# Fitting a minibinder to leucyl/phenylalanyl-tRNA–protein transferase

How can a small protein cover a greasy patch on a helix while also satisfying the polar backbone of a nearby strand? That was the chemical problem at this site on bacterial leucyl/phenylalanyl-tRNA–protein transferase. Nonpolar side chains gain from being buried, whereas backbone groups that give up water need new hydrogen-bond partners.

Target sequence: MNDQIELTPELMLGAYSVGLFPMGSSEDPDRLDWYDPDPRGVMPLYGFHLPKRLCRTALSERFTVTTDRDFEGVMRACAAPAPGRETTWISETILSLFCRLHDMGYGHSIEAWRDGEMVGGLYGVALGSAFFGESMFSRETDASKVALVHLVARLRLWGYDLLDTQFGTTHLSQFGGIEIDAADYKNRLREATRSEQRWTPLSATEIAAEIRQIREETRLAGG

Starting minibinder, 65 residues: MAERIERVVREMRREGEEKGFLPIEKSEVEAVREYLRELKREGRKDVDFPPVKKGDGYQVFILLL

The predicted pose of the binder on its target:
């Protein structure tokens, strides 16, 4: 353990820029293992499938959604033991690294609140016009799904080109998540990193309008 | 392993590339990590090169800083 290789923000950003993603090592809690998967999971920003019921929930006042309110809290919640994830991949060393990325303006979070409690959320890394979705958690029905809907709406409004999910899952396929071959992914990533987008404030009115637009696109596609 | 990594680093500098890759065998992964630890202990900050799992194989991602 005392011979850990120092993890730096520069390595993280360089690796993301060429399509590598990290996972915590099961053998060493302070080590990240790097992967270059083929195929690669992405979530379409223009083709996101938004079911009518979820749209209603996302537009309701059931959850209050914020960005970057508690990045560390979101990460810790994602790392907590949960069904199907009895071991955590996040150590204090890795948490500190991502919090440094957040302080530098690369790490971002979305929080879903109810009655003053954070009941769901997600975090990831933004680089250029790409967002690398790292993890999400939910303590109440739909909380993480509402956070995901808000993410897609915000990424569209900010002008992002790519939402990376590492690999596809049955859960994400319900929203239109797909897998593409690594060569296509890396071409998209190269183009996405030619421009830079910032997480700037958006009004509730703008976000709601974009969520309704996503729902209309879903309806027109037959969903 | 050191010599192979340093050869790629020299080529990258000659070509003006910041990012490169070196295919390796699974059995070489720990040698890569040990060389990186050695360089960091010596205070060298101009390069980083973590091993990467790519499909069924491995490579080193080399980043010039």
């Amino acid at each position: 353990m005392n011979d850990q290789i120092e993890l730096t923000p520069e390595l993280m950003l360089g690796a993301y820029s060429v399509g590598l993603f990290p996972m915590g090592s099961s053998e060493d809690p302070d080590r990240l293992d790097w992967y270059d998967p083929d195929p690669r999971g992405v979530m379409p920003l223009y083709g996101f499938h938004l079911p009518k019921r979820l749209c209603r929930t996302a537009l309701s006042e059931r959850f209050t959604v914020t960005t970057d309110r508690d990045f560390e809290g979101v990460m810790r919640a994602c790392a907590a033991p949960a069904p199907g994830r009895e071991t955590t991949w996040i150590s204090e060393t890795i948490l500190s690294l991502f919090c440094r990325l957040h302080d530098m303006g690369y790490g971002h979070s979305i929080e879903a609140w109810r009655d003053g409690e954070m009941v769901g959320g997600l975090y990831g890394v933004a680089l250029g016009s790409a967002f690398f979705g790292e993890s999400m958690f939910s303590r109440e029905t739909d909380a993480s799904k509402v956070a995901l809907v808000h993410l897609v709406a915000r990424l569209r409004l900010w002008g992002y080109d790519l939402l990376d999910t590492q690999f596809g899952t049955t859960h994400l396929s319900q929203f239109g998540g797909i897998e593409i071959d690594a060569a296509d992914y890396k071409n998209r990533l190269r183009e996405a990193t030619r421009s830079e987008q910032r997480w700037t404030p958006l009004s509730a009115t703008e976000i709601a309008a974009e969520i309704r637009q996503i729902r209309e696109e879903t309806r027109l596609a037959g969903g | 392993m050191a010599e192979r990594i340093e050869r790629v680093v020299r080529e990258m500098r000659r070509e003006g590339e910041e990012k490169g890759f070196l295919p390796i065998e699974k059995s070489e992964v720990e040698a890569v990590r040990e060389y990186l630890r050695e360089l960091k202990r010596e205070g060298r900050k101009d390069v980083d090169f973590p091993p990467v799992k790519k499909g069924d194989g491995y490579q080193v991602f080399i980043l010039l800083l």

Every structure was computed, and every effect came from comparing predicted interfaces, not from measurement.

At the start, the binder's Phe61 lay against the target's helical residues Leu11, Gly14, Ala15 and Val18 and the loop residue Leu20. The binder's second strand ran beside target Trp34, Tyr35 and Asp36, while its second helix met target Asp3, Ile5 and Asp33. Each trial made one or two substitutions in the parent, meaning the best design so far, and was compared with it.

## Trial 1: R33Y

R33Y, in the binder's second helix, was predicted to leave binding about the same. Arg33 had formed a salt bridge with target Asp33 while sitting near the like charge of target Arg31. Tyrosine instead rested against target Ile5 and Arg31, and binder Arg41 gained contact with target Asp3. The gains and losses may have cancelled, and the substitution was not kept.

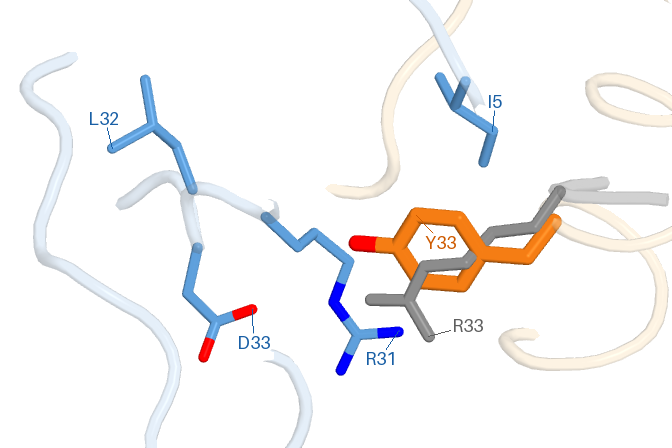
R33Y is shown with target Ile5, Arg31, Leu32 and Asp33, with the old side chain gray, the new one orange and target residues blue. Throughout, dashed lines are the polar contacts of just the one model drawn; the description keeps to bonds found in a majority of the models.

## Trial 2: L36K

L36K, one turn along that helix, was predicted to strengthen binding. Leucine and lysine both lay against target Ile5, so the contacts did not explain the gain, although lysine can offer a hydrocarbon stem while leaving its charge in water. This design became the parent.

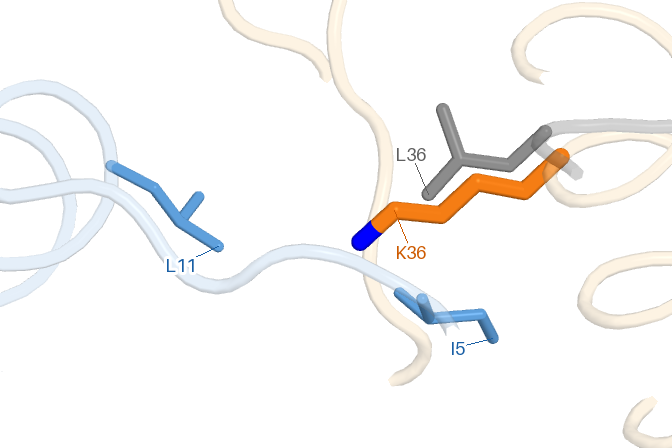
L36K is shown with target Ile5 and Leu11.

## Trial 3: V52W

With V52W, the design was expected to be a far weaker binder. Val52, on the binder's second strand, had nestled among target Leu20, Trp34 and Tyr35. The variant could not be placed reliably on the target, perhaps because tryptophan's double ring was too bulky for that space. Valine stayed.

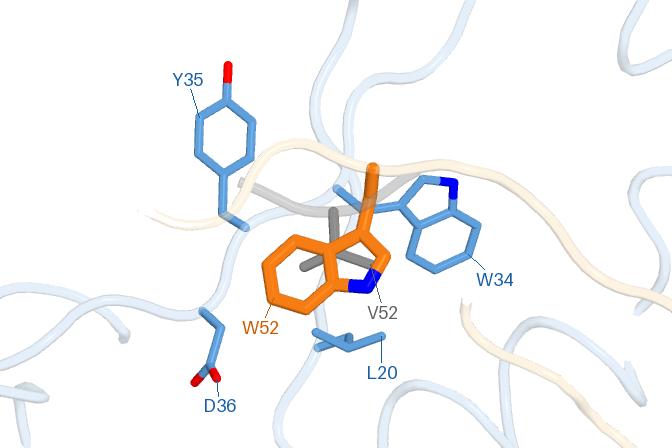
V52W is shown with target Leu20, Trp34, Tyr35 and Asp36.

## Trial 4: P51Y

Next door, P51Y was predicted to be very harmful and was discarded. Binder Pro51 had only grazed target Trp34, yet the tyrosine variant had no dependable bound arrangement. Proline restricts the backbone, so its role may have been to shape this strand.

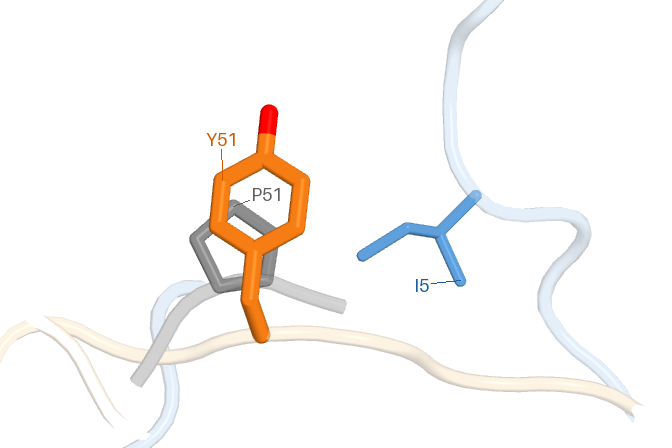
P51Y is shown with target Ile5.

## Trial 5: P51V

P51V was predicted to weaken binding, though less severely than tyrosine had. Like proline, valine only brushed target Trp34. A loss with unchanged contacts again suggested a role in backbone shape, and the parent kept Pro51.

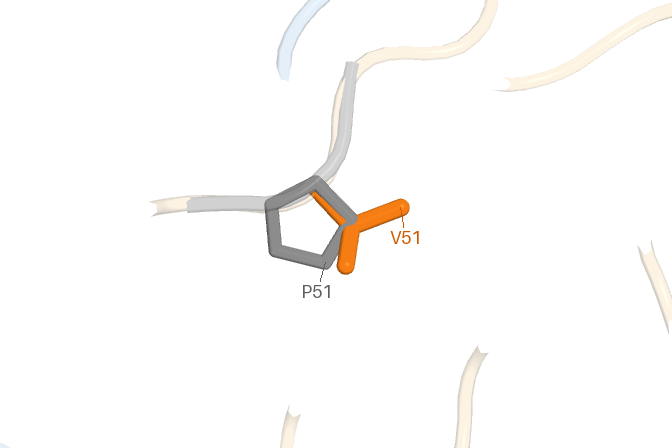
P51V is shown with no target residue close enough to be drawn.

## Trial 6: K19L

K19L, on the binder's first strand, was predicted to weaken binding greatly. Lys19 had hydrogen-bonded to target Ser17 and leaned on target Val18. Leucine, shorter and with no polar tip, scarcely reached either, and binder Phe21 lost a contact it had made with target Leu20 in the parent. Lysine was retained, and its reach and hydrogen bond probably both mattered.

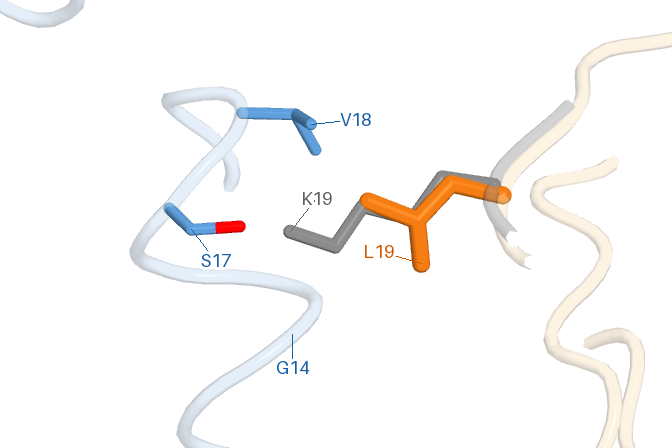
K19L is shown with target Gly14, Ser17 and Val18.

## Trial 7: K53M

K53M, on the second strand, was expected to give a much weaker binder and was dropped. Binder Lys53 had made backbone-to-backbone hydrogen bonds with target Trp34 and Asp36 and rested against target Tyr35. Methionine removed a charge but preserved all these contacts, which therefore left the loss unexplained.

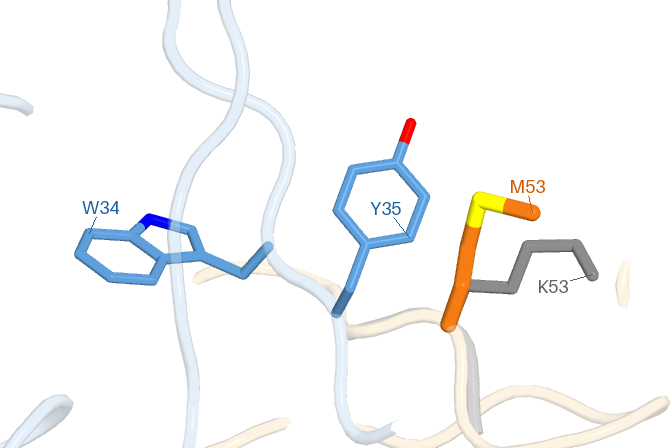
K53M is shown with target Trp34 and Tyr35.

## Trial 8: P51G and F61M

Together, P51G and F61M were predicted to be very harmful. Binder Pro51 had only skimmed target Trp34, but Phe61, on the third strand, had covered target Leu11, Gly14, Ala15, Val18 and Leu20. No convincing complex emerged. Glycine may have loosened the backbone, or methionine may have covered the patch less well than a flat ring. The effects could not be separated, and neither substitution was kept.

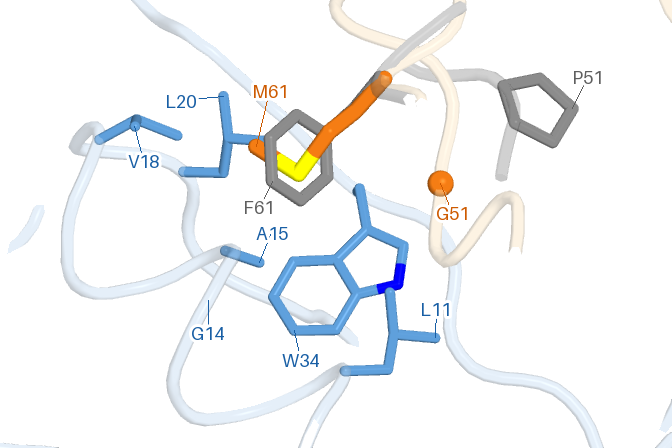
P51G and F61M are laid onto the parent's pose, with target Leu11, Gly14, Ala15, Val18, Leu20 and Trp34.

## Trial 9: R37P

R37P was predicted to be harmless but brought no gain, so the parent stood. Binder Arg37 had formed a salt bridge with target Asp3 in the starting design, but in this parent it made only glancing contact with target Asp3 and Ile5, as did proline. Although proline often disturbs helices, this position apparently had little interface to lose.

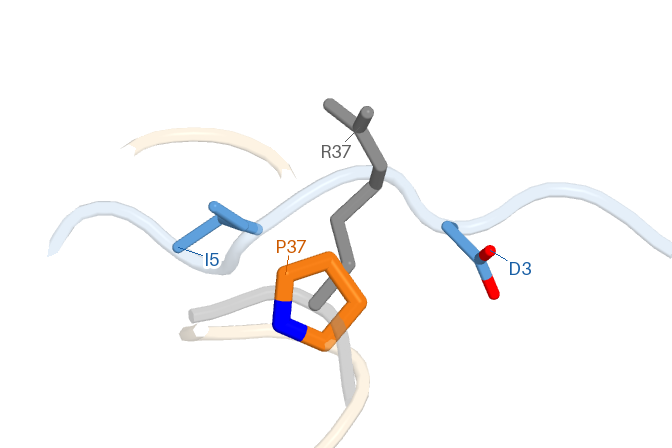
R37P is shown with target Asp3 and Ile5.

## Trial 10: V52I and K53V

The design carrying V52I and K53V was expected to be a far weaker binder and was set aside. The original pair had engaged target Leu20 and the stretch from Trp34 to Asp36, whereas the variant's placement was uncertain. Either substitution might have disturbed the pairing of the two backbones.

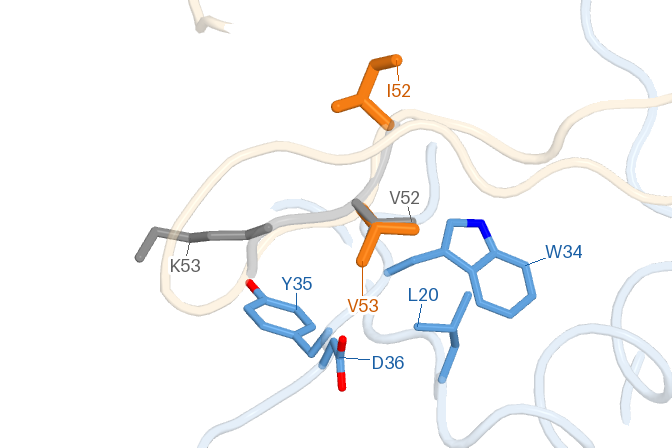
V52I and K53V are shown with target Leu20, Trp34, Tyr35 and Asp36.

## Trial 11: D48F

D48F was predicted to weaken binding sharply. Asp48, on the binder's second strand, had rested against target Leu11. Phenylalanine might seem a more natural partner for leucine, but the variant yielded no trustworthy bound structure, leaving the cause unclear. Aspartate remained.

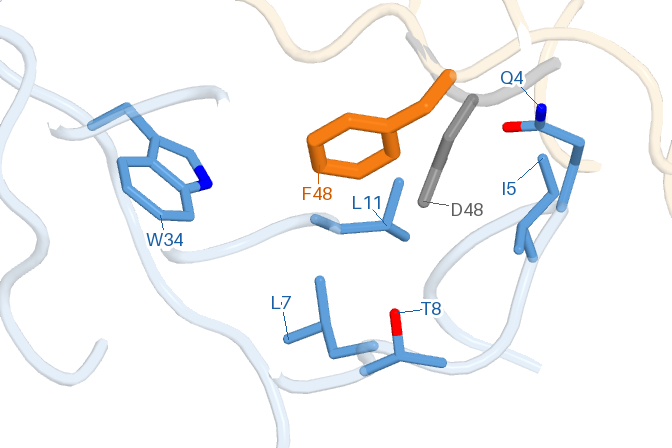
D48F is shown with target Gln4, Ile5, Leu7, Thr8, Leu11 and Trp34.

## Trial 12: K54Y

In the loop after that strand, K54Y was predicted to be very harmful. Binder Lys54 had touched target Asp36 while lying near the like charge of target Lys186. Tyrosine kept the contact and removed the repulsion, so the contacts gave no clear explanation. A positive charge near the aspartate may have been useful, and lysine stayed.

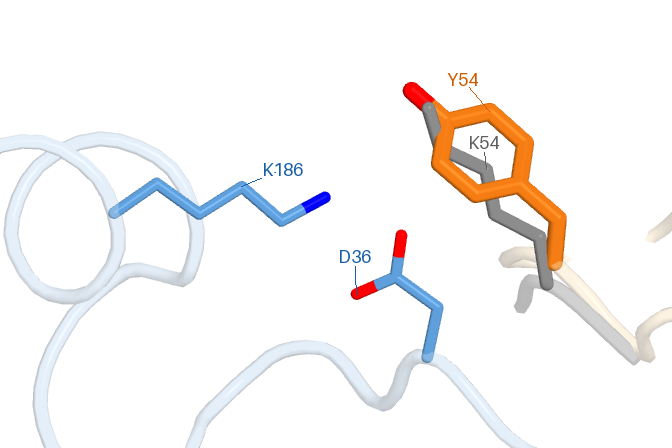
K54Y is shown with target Asp36 and Lys186.

## Trial 13: V52F

V52F was predicted to weaken binding and was not adopted. Phenylalanine still met target Leu20 and Trp34 but exchanged Tyr35 for Asp36. Binder Lys53 lost its backbone hydrogen bond to target Trp34 and its contact with Tyr35. Farther away, binder Phe21 left target Leu20, while binder Leu63 gained target Gly14. The ring seemed to pry the strands apart, consistent with the limited room inferred from tryptophan.

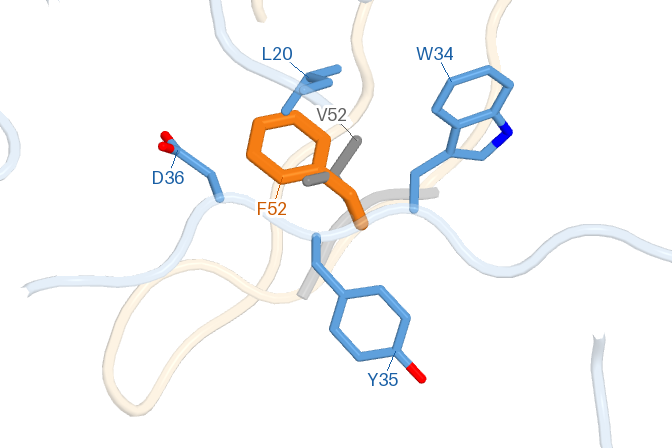
V52F is shown with target Leu20, Trp34, Tyr35 and Asp36.

## Trial 14: K40R and K53N

Together, K40R and K53N were predicted to be helpful, and both entered the parent. Position 40, in the binder's second helix, had no consistent target contact before or after. Asn53 preserved the backbone hydrogen bonds to target Trp34 and Asp36 and the contact with Tyr35. Target Asp36 now met binder Val52 in place of Lys54, and binder Phe21 lost target Leu20. These shifts did not clearly explain the gain, and neither substitution could be credited alone.

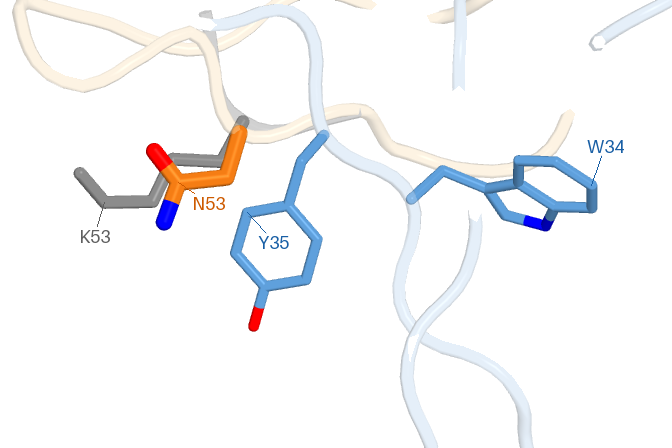
K53N is shown with target Trp34 and Tyr35.

## Trial 15: F21I

A much weaker binder was expected from F21I. Phe21, on the binder's first strand, had lain against target Val18, whereas isoleucine held no lasting contact, probably for lack of reach. A new salt bridge between binder Arg40 and target Glu6 did not compensate, and phenylalanine was retained.

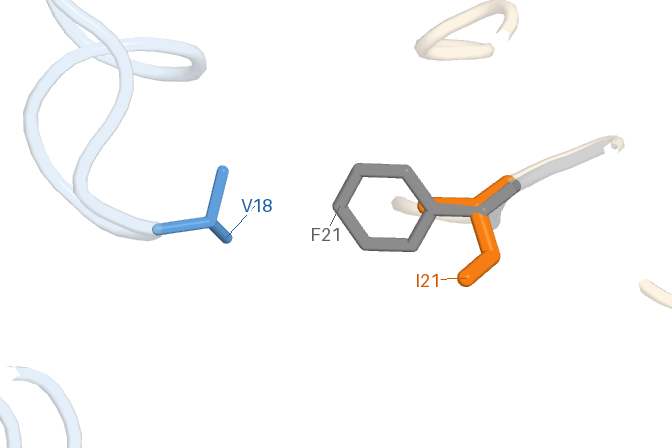
F21I is shown with target Val18.

## Trial 16: K54R

K54R was predicted to make little difference to binding, and the parent was unchanged. Both lysine and arginine made only light contact with target Asp36 and Pro37. Set beside the tyrosine result, this suggested a preference for positive charge, although the two trials had different parents.

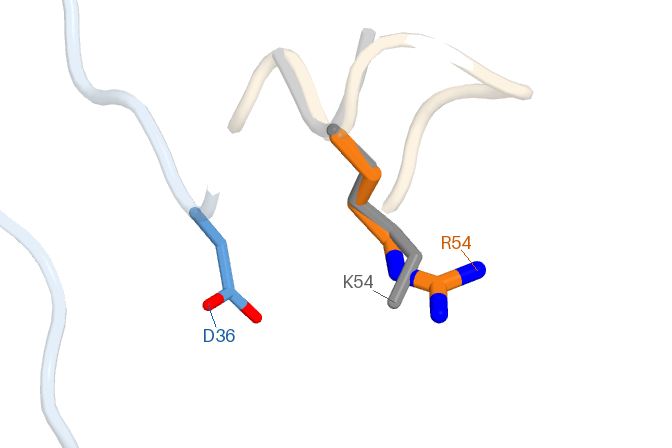
K54R is shown with target Asp36.

## Trial 17: D48F and V52R

Combining D48F with V52R was predicted to weaken binding greatly, and neither was kept. Binder Asp48 had touched target Leu11, and Val52 had met target Leu20, Trp34, Tyr35 and Asp36. The variant found no reliable position. A long, charged arginine might fit poorly in valine's place, but D48F alone had already been very harmful in prediction, so arginine's share was unknown.

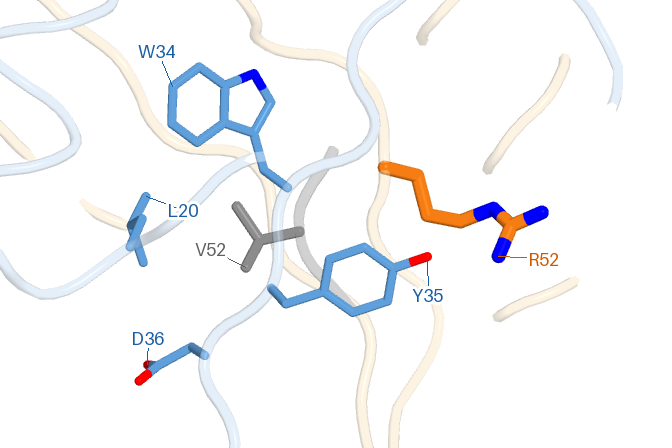
V52R is laid onto the parent's pose, with target Leu20, Trp34, Tyr35 and Asp36.

## Trial 18: P50L

With P50L, the design was expected to be a stronger binder, and it became the parent. On the binder's second strand, proline and leucine both contacted target Leu11 and Trp34. The partners were unchanged, but the larger leucine may have filled the nonpolar space between them more fully.

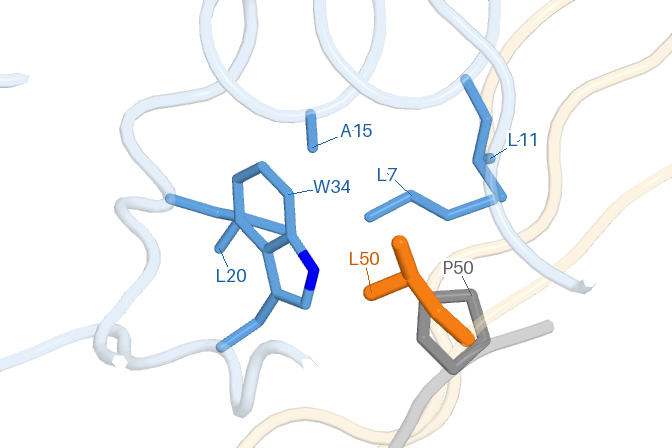
P50L is shown with target Leu7, Leu11, Ala15, Leu20 and Trp34.

## The final design

The best design overall carried L36K, K40R, P50L and K53N: MAERIERVVREMRREGEEKGFLPIEKSEVEAVREYKRELRREGRKDVDFLPVNKGDGYQVFILLL

It was expected to be a far stronger binder than the starting design, and its interface was predicted with confidence. In this complex, binder Lys36 lay against target Glu6 and hydrogen-bonded to its backbone.

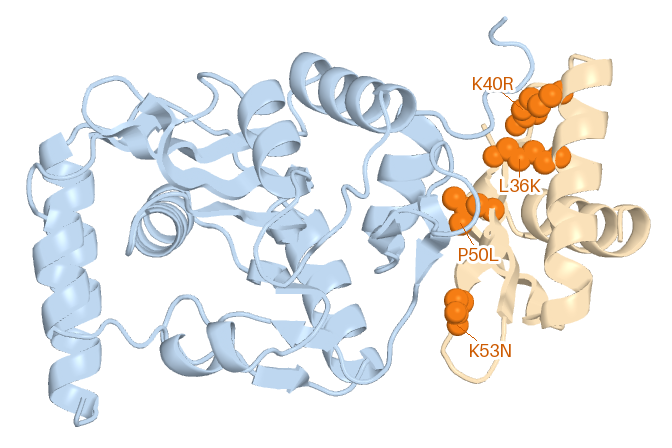
The whole final complex is shown with the target pale blue, the binder pale orange and the side chains that differ from the start as orange spheres.

## What this target wanted from a binder

The predictions favored a closely fitted nonpolar surface beside a paired backbone. Binder Phe61 spanned the target's helical patch, Leu63 met target Leu11, and Leu50 bridged target Leu11 and Trp34. Near target Ser17 and Val18, the preferred binder residues were a long hydrogen-bond donor, Lys19, and an aromatic ring, Phe21.

Along the target strand, the predictions favored a compact valine at binder position 52 and intact backbone hydrogen bonds from position 53, where polar lysine or asparagine was accommodated. They also favored the binder's Pro51 and Asp48, lysine over leucine at 36, and a positive side chain at 54. Binder positions 33 and 37 each tolerated the one substitution tried.

The changes to avoid, according to the predictions, were aromatic rings at binder positions 48, 51, 52 and 54, loss of Pro51, isoleucine at 21, and nonpolar replacements at 19 and 53. A larger nonpolar side chain was predicted to help only at position 50, which already faced two nonpolar target residues.